# Designing a nanobody against arsenate reductase

The target is arsenate reductase from Flammeovirga.

Target sequence: MSLSITKRPVILYDSSCPKQSKFAKDVNLKIADLREIEVNACPISERLLVGILEKMRVKPSSVLINEKSPWYRCFSDDFNEMNDVVLVRTLVDFPSLLKTPIVILDEQVFVDPKEEYLPVEELAY

Starting nanobody, numbered sequentially along the chain: QVQLQESGGGLVQAGGSLRLSCAASGGTSSIEDMAWFRQAPGKAREFAAGILVSDSYTDYEDSVKGRFTISRDNAKNTMYLQMNSLKPEDTAVYYCAAATYVVIGPGWRADYMEYWGKGTQVTVSS

Computed backbone of the complex, before any changes:
């Protein structure tokens, strides 16, 4: 919902991971006007998370959840039963449960992509 | 580097069945998505079916739902496409594709896939 209204690209990333910090820098060089959101510095916007979930065609637990989070064991049996409201609150409360980096571009959500596949518009195939 | 090899294509009469295989080799532990795309002569490569490696979630293009079944054997790093009730309009080169990331949104697009097989011809005679 809010993602379709906003034309500004977004990256969600975890700066405690040097690989993600490098990735965020590399994407910023390729995409002008990129909004950078470091998930440990501020609470993740509930509105942003709702917008991501509204794009889903698959269960969030298969694509959005970081199974390497120290909190994963606390919720692993519950993810398939959570409604979106509970899931959003859980991700806000325990941001390491969200897979990062996430790039949002042109109403598409890229989970842990390589930067050479962003943006992909004019290549063969 | 990931390498994908399709097999199982061929000629079949309308109403028949074929099973395609896609064997993956190389750095396969990083693969998150696998899919079958198809390309009829003179047309763009189109999504047919996709599967997430980490679980059993699958997705299908509307025209193949109920007729095609995608599956994966993790031990063999092999994806399968069971094609039943084949129609002449299913005639195409079928490509196996894989990616190391997931895209959520307008569906499975060819330009998001990182690795491609060489393709296998499926011909359905009327």
């Amino acid at each position: 919902m809010s993602l379709s209204i906003t034309k500004r690209p977004v990256i969600l990333y975890d700066s405690s991971c040097p690989k993600q910090s490098k990735f965020a820098k590399d994407v910023n060089l390729k995409i002008a006007d990129l909004r950078e959101i470091e998930v440990n510095a501020c609470p993740i916007s509930e509105r942003l998370l709702v917008g991501i979930l509204e794009k889903m065609r698959v269960k969030p637990s298969s694509v959005l959840i970081n199974e390497k989070s120290p909190w994963y064991r606390c919720f692993s049996d519950d993810f398939n039963e959570m409604n979106d409201v509970v899931l959003v609150r859980t991700l806000v409360d325990f941001p390491s449960l969200l897979k990062t980096p996430i790039v949002i571009l042109d109403e598409q959500v890229f989970v842990d992509p390589k930067e050479e596949y962003l943006p992909v518009e004019e290549l063969a195939y | 580097q990931v390498q994908l090899q399709e097999s199982g294509g061929g000629l079949v009469q309308a109403g028949g069945s074929l099973r395609l295989s896609c064997a993956a080799s190389g750095g396969t532990s990083s693969i998150e998505d696998m899919a079958w795309f198809r390309q009829a002569p003179g047309k763009a490569r189109e999504f047919a079916a996709g599967i997430l490696v980490s679980d059993s979630y699958t997705d299908y293009e509307d025209s193949v739902k109920g007729r095609f079944t995608i599956s994966r054997d993790n031990a063999k790093n092999t994806m399968y496409l069971q094609m039943n009730s084949l129609k002449p309009e299913d005639t195409a080169v079928y490509y196996c594709a894989a990616a190391t990331y997931v895209v959520i949104g307008p569906g499975w697009r060819a330009d998001y896939m990182e690795y491609w097989g060489k393709g296998t011809q499926v011909t359905v005679s009327s």

Every structure here, and every gain, loss or tie in binding, is a computed estimate rather than a measurement.

## Around binder position 101

Is the nanobody predicted to bind worse with tyrosine in place of Asp59 in CDR2 and, in CDR3, serine for Tyr101, leucine for Val102 and aspartate for Gly107?

Result: Yes, worse. Neither design settles into a reliable pose, so contacts cannot say why. The starting design remains the reference, the best design so far.

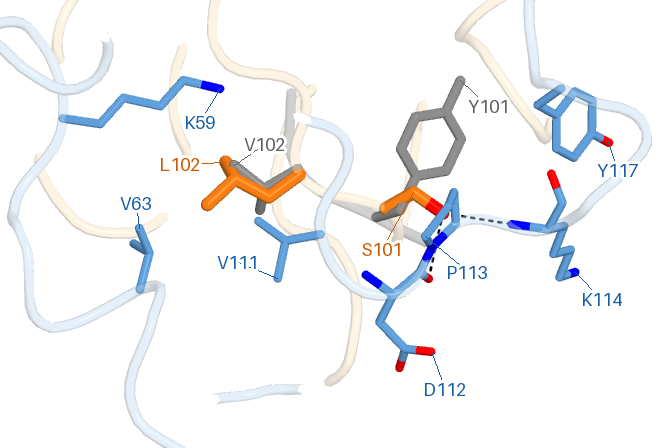
Serine for Tyr101 and leucine for Val102 near target Val111, Pro113 and Tyr117, with old side chains gray, new ones orange and target residues blue. Each close-up shows one of several predicted models, with close polar atoms joined by dashes; the description keeps to bonds found in a majority of the models.

Would glycine in place of Tyr101, alone, hurt the predicted grip?

Result: Yes, it would weaken it. Again there is no dependable pose, though losing the ring may remove a useful packing surface. The reference stands.

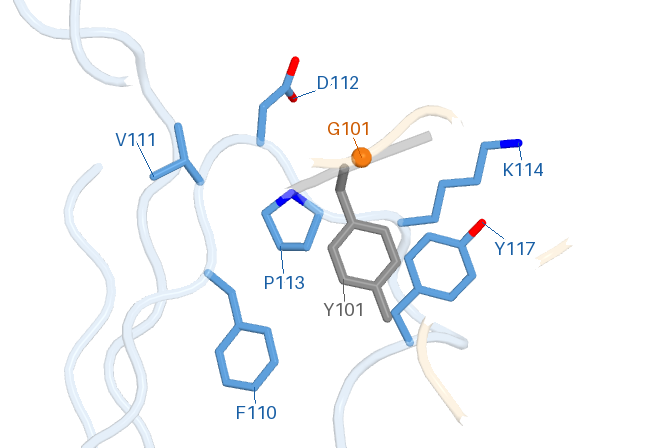
Glycine for Tyr101 near target Pro113 and Tyr117.

Would you expect glutamate in place of Tyr57 in CDR2, with phenylalanine for Tyr101, to loosen the hold?

Result: No, the predicted hold tightens, and both mutations carry forward. A defined pose emerges, with Glu57 against the target's Pro60 and Phe101 against its Pro113 and Tyr117. Those two rings are natural partners for phenylalanine, but the mutations share the credit.

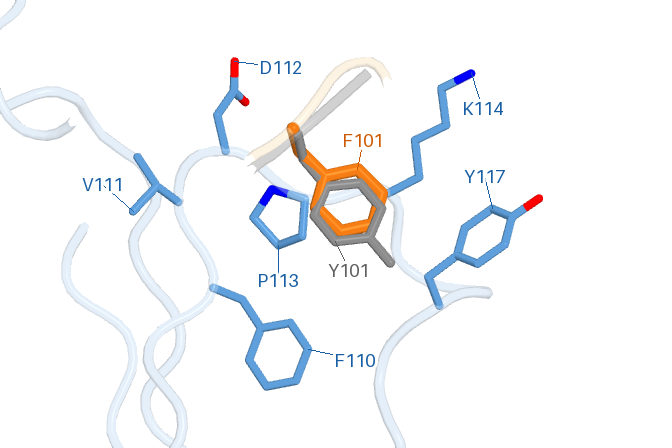
Phenylalanine for Tyr101 near target Pro113 and Tyr117.

## CDR3 and the target's strand

Would the variant with valine in place of Met113 in CDR3 be predicted to bind better or worse than the reference?

Result: Worse, so methionine stays. Met113 only grazes the target's Tyr117, yet the variant has no reliable pose. Perhaps methionine supports the loop's shape.

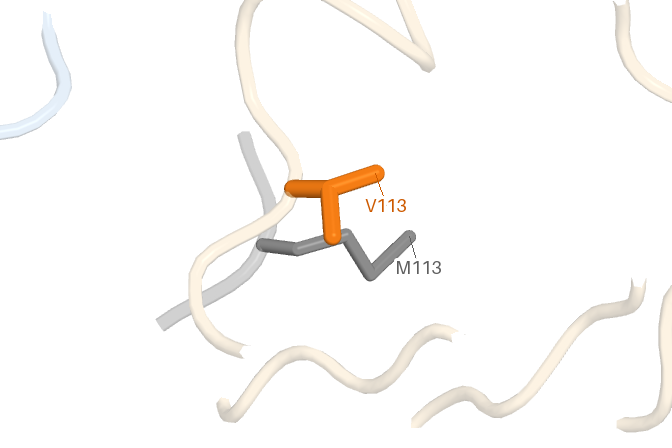
Valine for Met113, with no target residue close enough to draw.

Is predicted binding worse with proline in place of Gly107?

Result: No, it is better, and this becomes the reference. Glycine has no steady contact, whereas proline's backbone hydrogen-bonds to Gln108 on the target's strand. Proline may stiffen CDR3 in a useful shape. The binder's Ile104 leaves target Val63, but in CDR2, Asp55 gains a hydrogen bond to target Ser61, and Glu57 and Asp59 meet target Arg57.

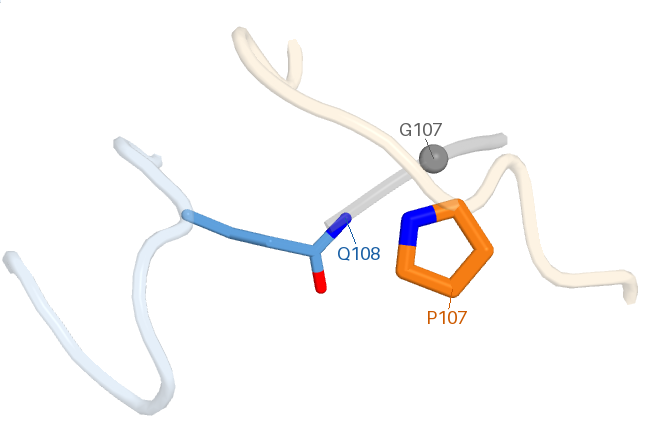
Proline for Gly107 beside target Gln108, with the old binder laid onto the new pose.

Would tyrosine in place of Phe101, isoleucine for Val102, tyrosine for Asp111 and glutamine for Glu114 hurt the modelled grip?

Result: Yes, badly, and the reference stands. No trustworthy pose remains. In the reference, Phe101 rests on target rings, Val102 pairs its backbone with target Val111, Asp111 brushes target Tyr117, and Glu114 forms a salt bridge with target Lys114. Glutamine cannot supply that charge, but no single mutation can be blamed.

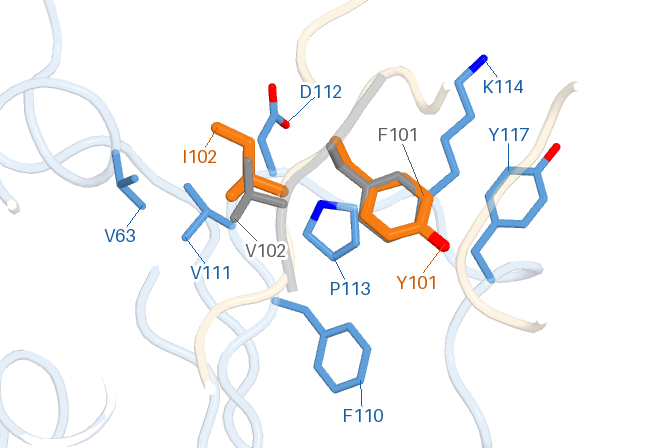
Tyrosine for Phe101 and isoleucine for Val102 near target Val63, Val111, Pro113 and Tyr117.

Would you expect leucine in place of Ile104 to loosen the hold?

Result: No, it is predicted to tighten, and leucine is kept. Both residues pack against the target's Lys55, Met56 and Val109 and pair backbones with Val109. The unchanged contacts don't explain the gain; branching farther from the backbone may simply fit this greasy spot better.

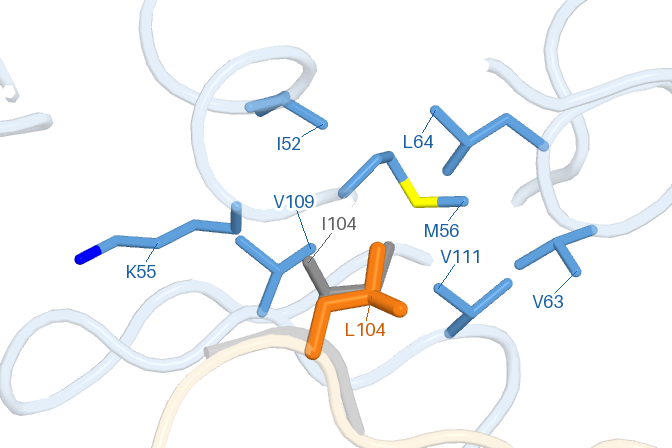
Leucine for Ile104 among target Lys55, Met56 and Val109.

## The flanks, around target Arg57 and Pro119

Would arginine in place of Leu52 in CDR2, with alanine for Tyr112 in CDR3, give better or worse predicted binding?

Result: Much worse, and the pair is set aside. Arg52 packs against target Val63, which leucine only skims. But Tyr112 hydrogen-bonds to target Gln108 and covers Phe110 and Pro119, while alanine merely brushes Tyr117. The binder's Pro106 also loses its bond to Gln108. These losses probably outweigh the new packing, including the binder's Arg109 on Pro119.

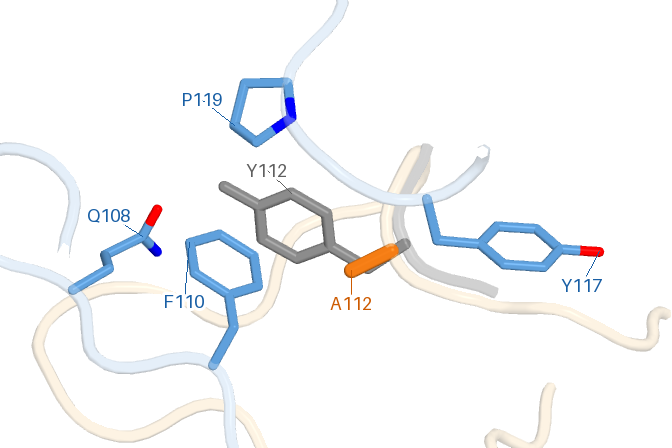
Alanine for Tyr112 near target Gln108, Phe110 and Pro119.

Is the nanobody predicted to bind worse with lysine in place of Glu32 in CDR1, tyrosine for Phe101, isoleucine for Leu104 and arginine for Pro106?

Result: Yes, far worse, so none is kept. Position 32 makes no steady contact either way, and Tyr101 and Ile104 preserve the old contacts. Arg106 keeps the backbone bond to target Gln108 but brings positive charge near target Arg57. That repulsion may add to the cost of undoing the favorable leucine.

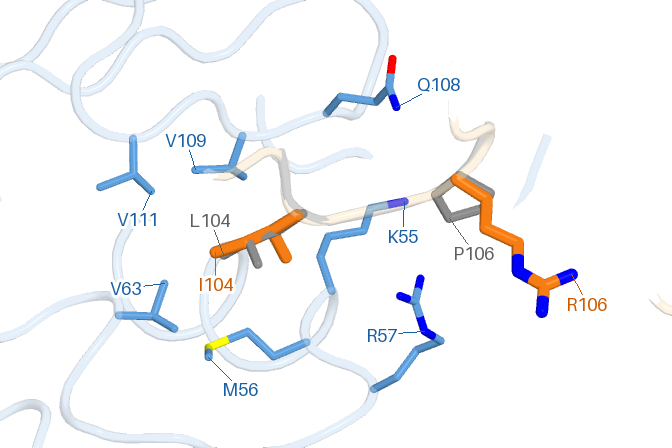
Isoleucine for Leu104 and arginine for Pro106 near target Met56, Arg57, Gln108 and Val109.

Would restoring tyrosine in place of Glu57 hurt the predicted grip?

Result: Yes, it would weaken it, so glutamate stays. Glu57 lies against the target's Arg57 and Val58 and hydrogen-bonds to the arginine's backbone. Tyrosine keeps only Val58, and the binder's Asp59 also leaves the arginine, although Asp55 gains a bond to target Ser62. An acid seems the better partner for this positively charged loop.

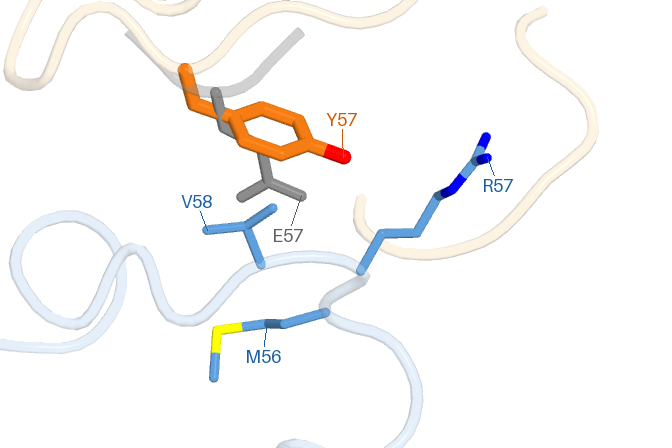
Tyrosine for Glu57 beside target Met56, Arg57 and Val58.

Would you expect arginine in place of Leu52, arginine for Ala99, lysine for Asp111 and alanine for Tyr112 to loosen the hold?

Result: No, the predicted hold tightens greatly, and all four enter the reference. Arg52 again meets target Val63, and Ala112 again gives up tyrosine's contacts. Since that pair fares badly alone, the difference lies with Arg99, Lys111 or both. Arg99 has no steady target contact. Lys111, replacing an aspartate that hardly reaches the target, packs on its Pro119 and forms a salt bridge with its Glu121, making this charge reversal the likelier cause. The binder's Arg109 also gains a hydrogen bond to target Gln108.

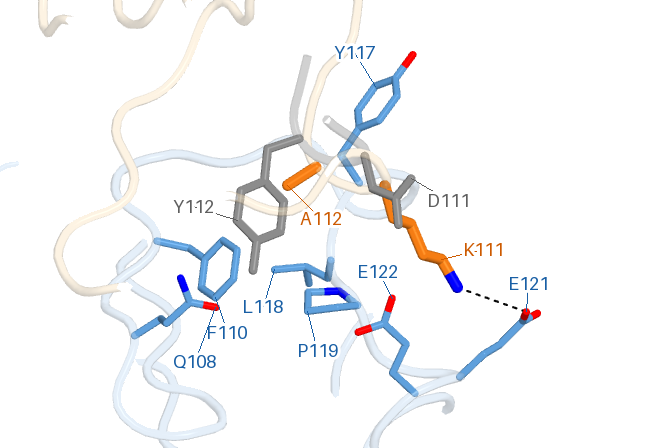
Alanine for Tyr112 and lysine for Asp111 near target Phe110, Pro119 and Glu121.

## The central contacts and their neighbors

Would the variant with alanine in place of Asp59 and proline for Leu104 be expected to bind better or worse?

Result: Far worse, with no reliable pose, and the reference stands. Asp59 only grazes target Arg57, whereas Leu104 pairs backbones with target Val109. Proline lacks the amide hydrogen that such pairing can require, so it is the stronger suspect.

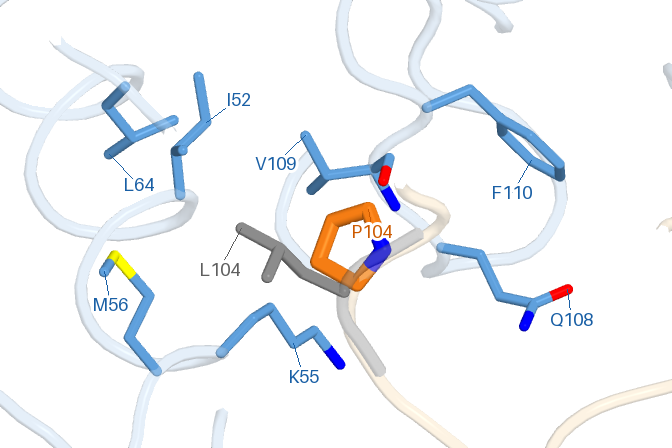
Proline for Leu104 near target Met56 and Val109, with the variant laid onto the earlier design's pose.

Is predicted binding worse with aspartate in place of Val102?

Result: Yes, it is worse, so valine stays. Aspartate keeps the backbone bond to target Val111 and the packing on Val63 and Val111, but a charge between two valines probably sheds water without compensation. The binder's Asp55 also loses its bond to target Ser61.

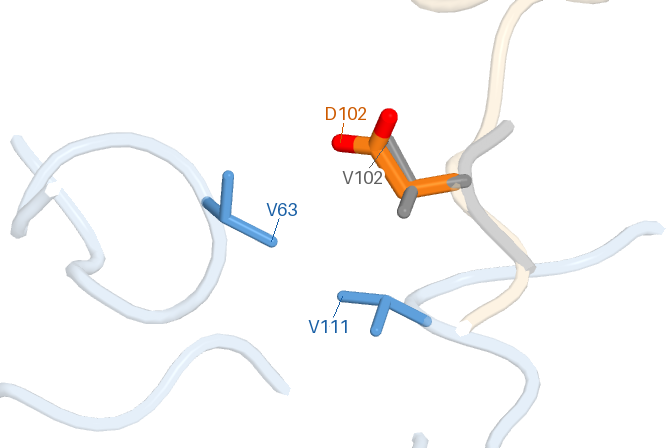
Aspartate for Val102 beside target Val63 and Val111.

Would tryptophan in place of Arg52, with serine for Pro107, hurt the modelled grip?

Result: Yes, severely, and neither is kept. Trp52 meets target Lys59 instead of Val63, and CDR2 loses several contacts with the target's Arg57 and Ser61. Ser107 retains the backbone bond to target Gln108 but not proline's packing there. A displaced CDR2 and a looser CDR3 could both contribute.

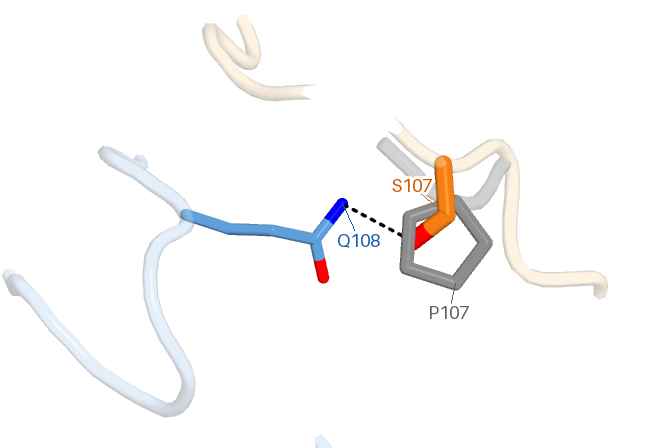
Serine for Pro107 beside target Gln108.

Would you expect leucine in place of Val103 to loosen the hold?

Result: Yes, the predicted hold loosens sharply, so valine remains. Both lie against the target's Gln108 and Phe110, but the binder's Pro107 stops packing on Gln108 and its Asp55 leaves target Val58. These shifts explain little; valine's compact shape and preference for strands may matter.

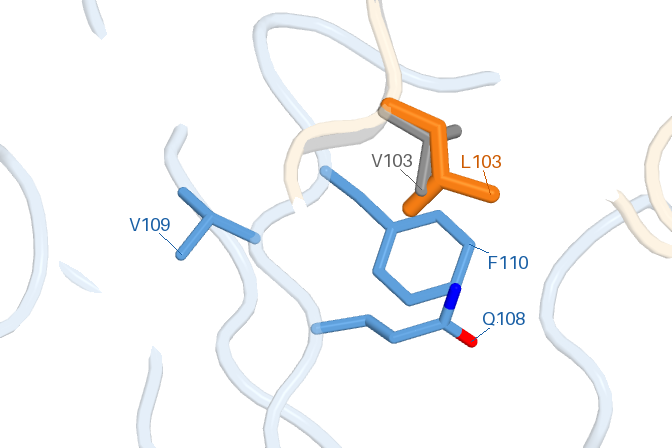
Leucine for Val103 beside target Gln108, Val109 and Phe110.

Would tryptophan in place of Leu104 give better or worse predicted binding than the reference?

Result: Much worse, and leucine stays. Tryptophan keeps the backbone bond to target Val109 but trades packing on it for Val58 and Val63. Meanwhile the binder's Asp55 loses its bond to target Ser61, and Glu57 its packing on target Arg57 and Val58. The bulky ring seems to push CDR2 away.

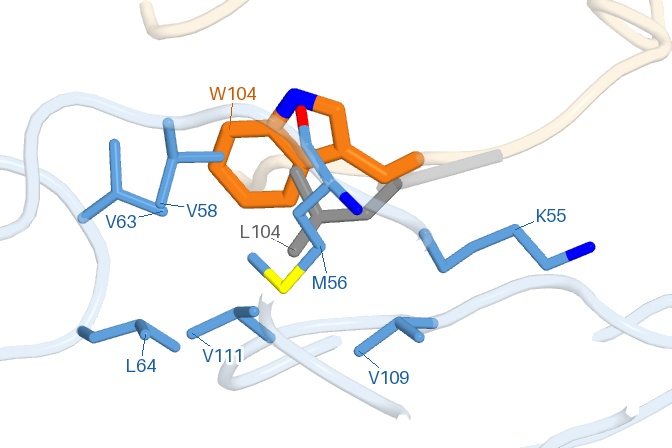
Tryptophan for Leu104 among target Met56, Val58, Val63 and Val109.

Is the nanobody predicted to bind worse with isoleucine in place of Arg52, leucine for Phe101, isoleucine for Val103 and glycine for Leu104?

Result: Yes, far worse, and the reference stands. All four original residues pack against the target, and the variant has no dependable pose. Glycine removes the side chain lying on target Met56 and Val109, a plausible cost that this variant cannot isolate.

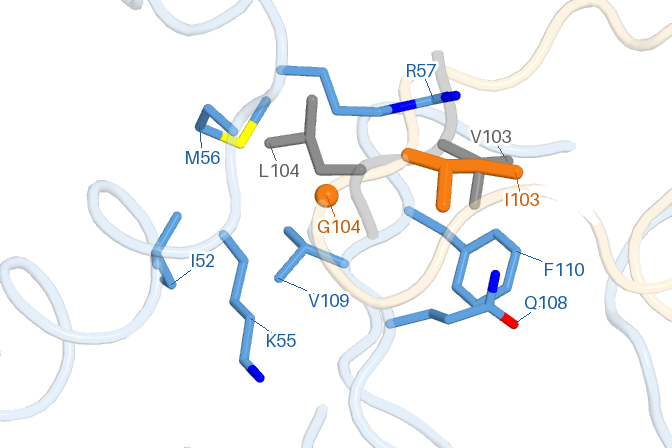
Glycine for Leu104 and isoleucine for Val103 near target Met56, Val109 and Phe110.

Would leucine in place of Asp55, aspartate for Thr100, asparagine for Arg109 and valine for Ala112 hurt the predicted grip?

Result: Yes, it would weaken, and none is kept. Asp100 gains a salt bridge with target Lys114, and Val112 reaches target Pro119. However, Leu55 trades the hydrogen bond to target Ser61 for packing on Met56 and Val63, and Asn109 forfeits arginine's salt bridges with target Asp106 and Glu122 and its bond to Gln108. The binder's Arg52 also nears the like-charged target Arg57. The polar losses probably dominate.

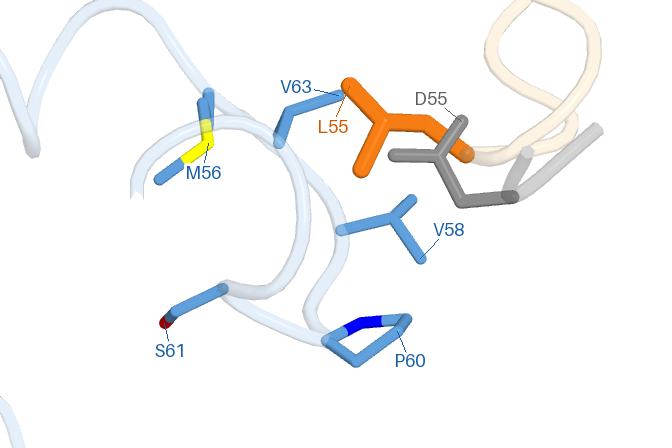
Leucine for Asp55 near target Met56, Ser61 and Val63.

## What this target wants

The best design overall has a confidently modelled interface and is predicted to bind far better than the start. It carries Arg52, Glu57, Arg99, Phe101, Leu104, Pro107, Lys111 and Ala112.

Final sequence: QVQLQESGGGLVQAGGSLRLSCAASGGTSSIEDMAWFRQAPGKAREFAAGIRVSDSETDYEDSVKGRFTISRDNAKNTMYLQMNSLKPEDTAVYYCAARTFVVLGPPWRAKAMEYWGKGTQVTVSS

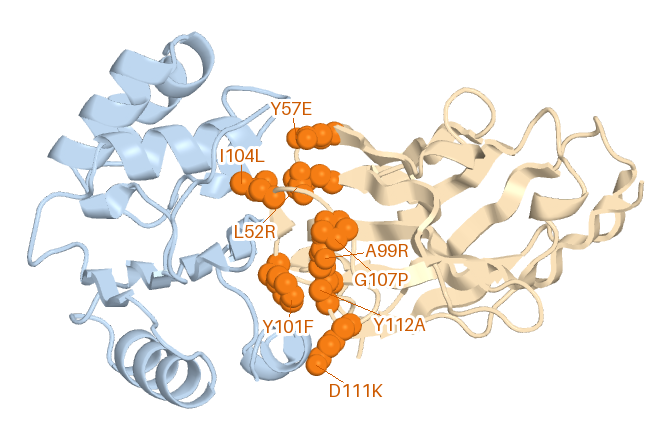
The final complex, target pale blue and binder pale orange, with side chains that differ from the start as orange spheres.

The predictions favor a CDR3 that runs along the target's strand, with binder Val102 and Leu104 pairing backbones with target Val111 and Val109, and binder residues 105 to 107 hydrogen-bonding to target Gln108. This stretch wants closely fitted nonpolar side chains: valine at 102 and 103, leucine at 104 and proline at 107, with Phe101 resting on the target's Pro113 and Tyr117.

Around that core, the predictions favor complementary charge and polarity. The binder's Arg109 and Lys111 face the target's acidic Asp106, Glu121 and Glu122. Its Glu57 and Glu114 pair with target Arg57 and Lys114, and its Asp55 bonds to target Ser61.

They argue against charge at binder position 102, leucine at 103, a bulky ring at 104 and valine at 113. Mutations made in groups also suggest avoiding proline or glycine at 104, positive charge near target Arg57, and removal of the binder's Tyr112 without a compensating contact.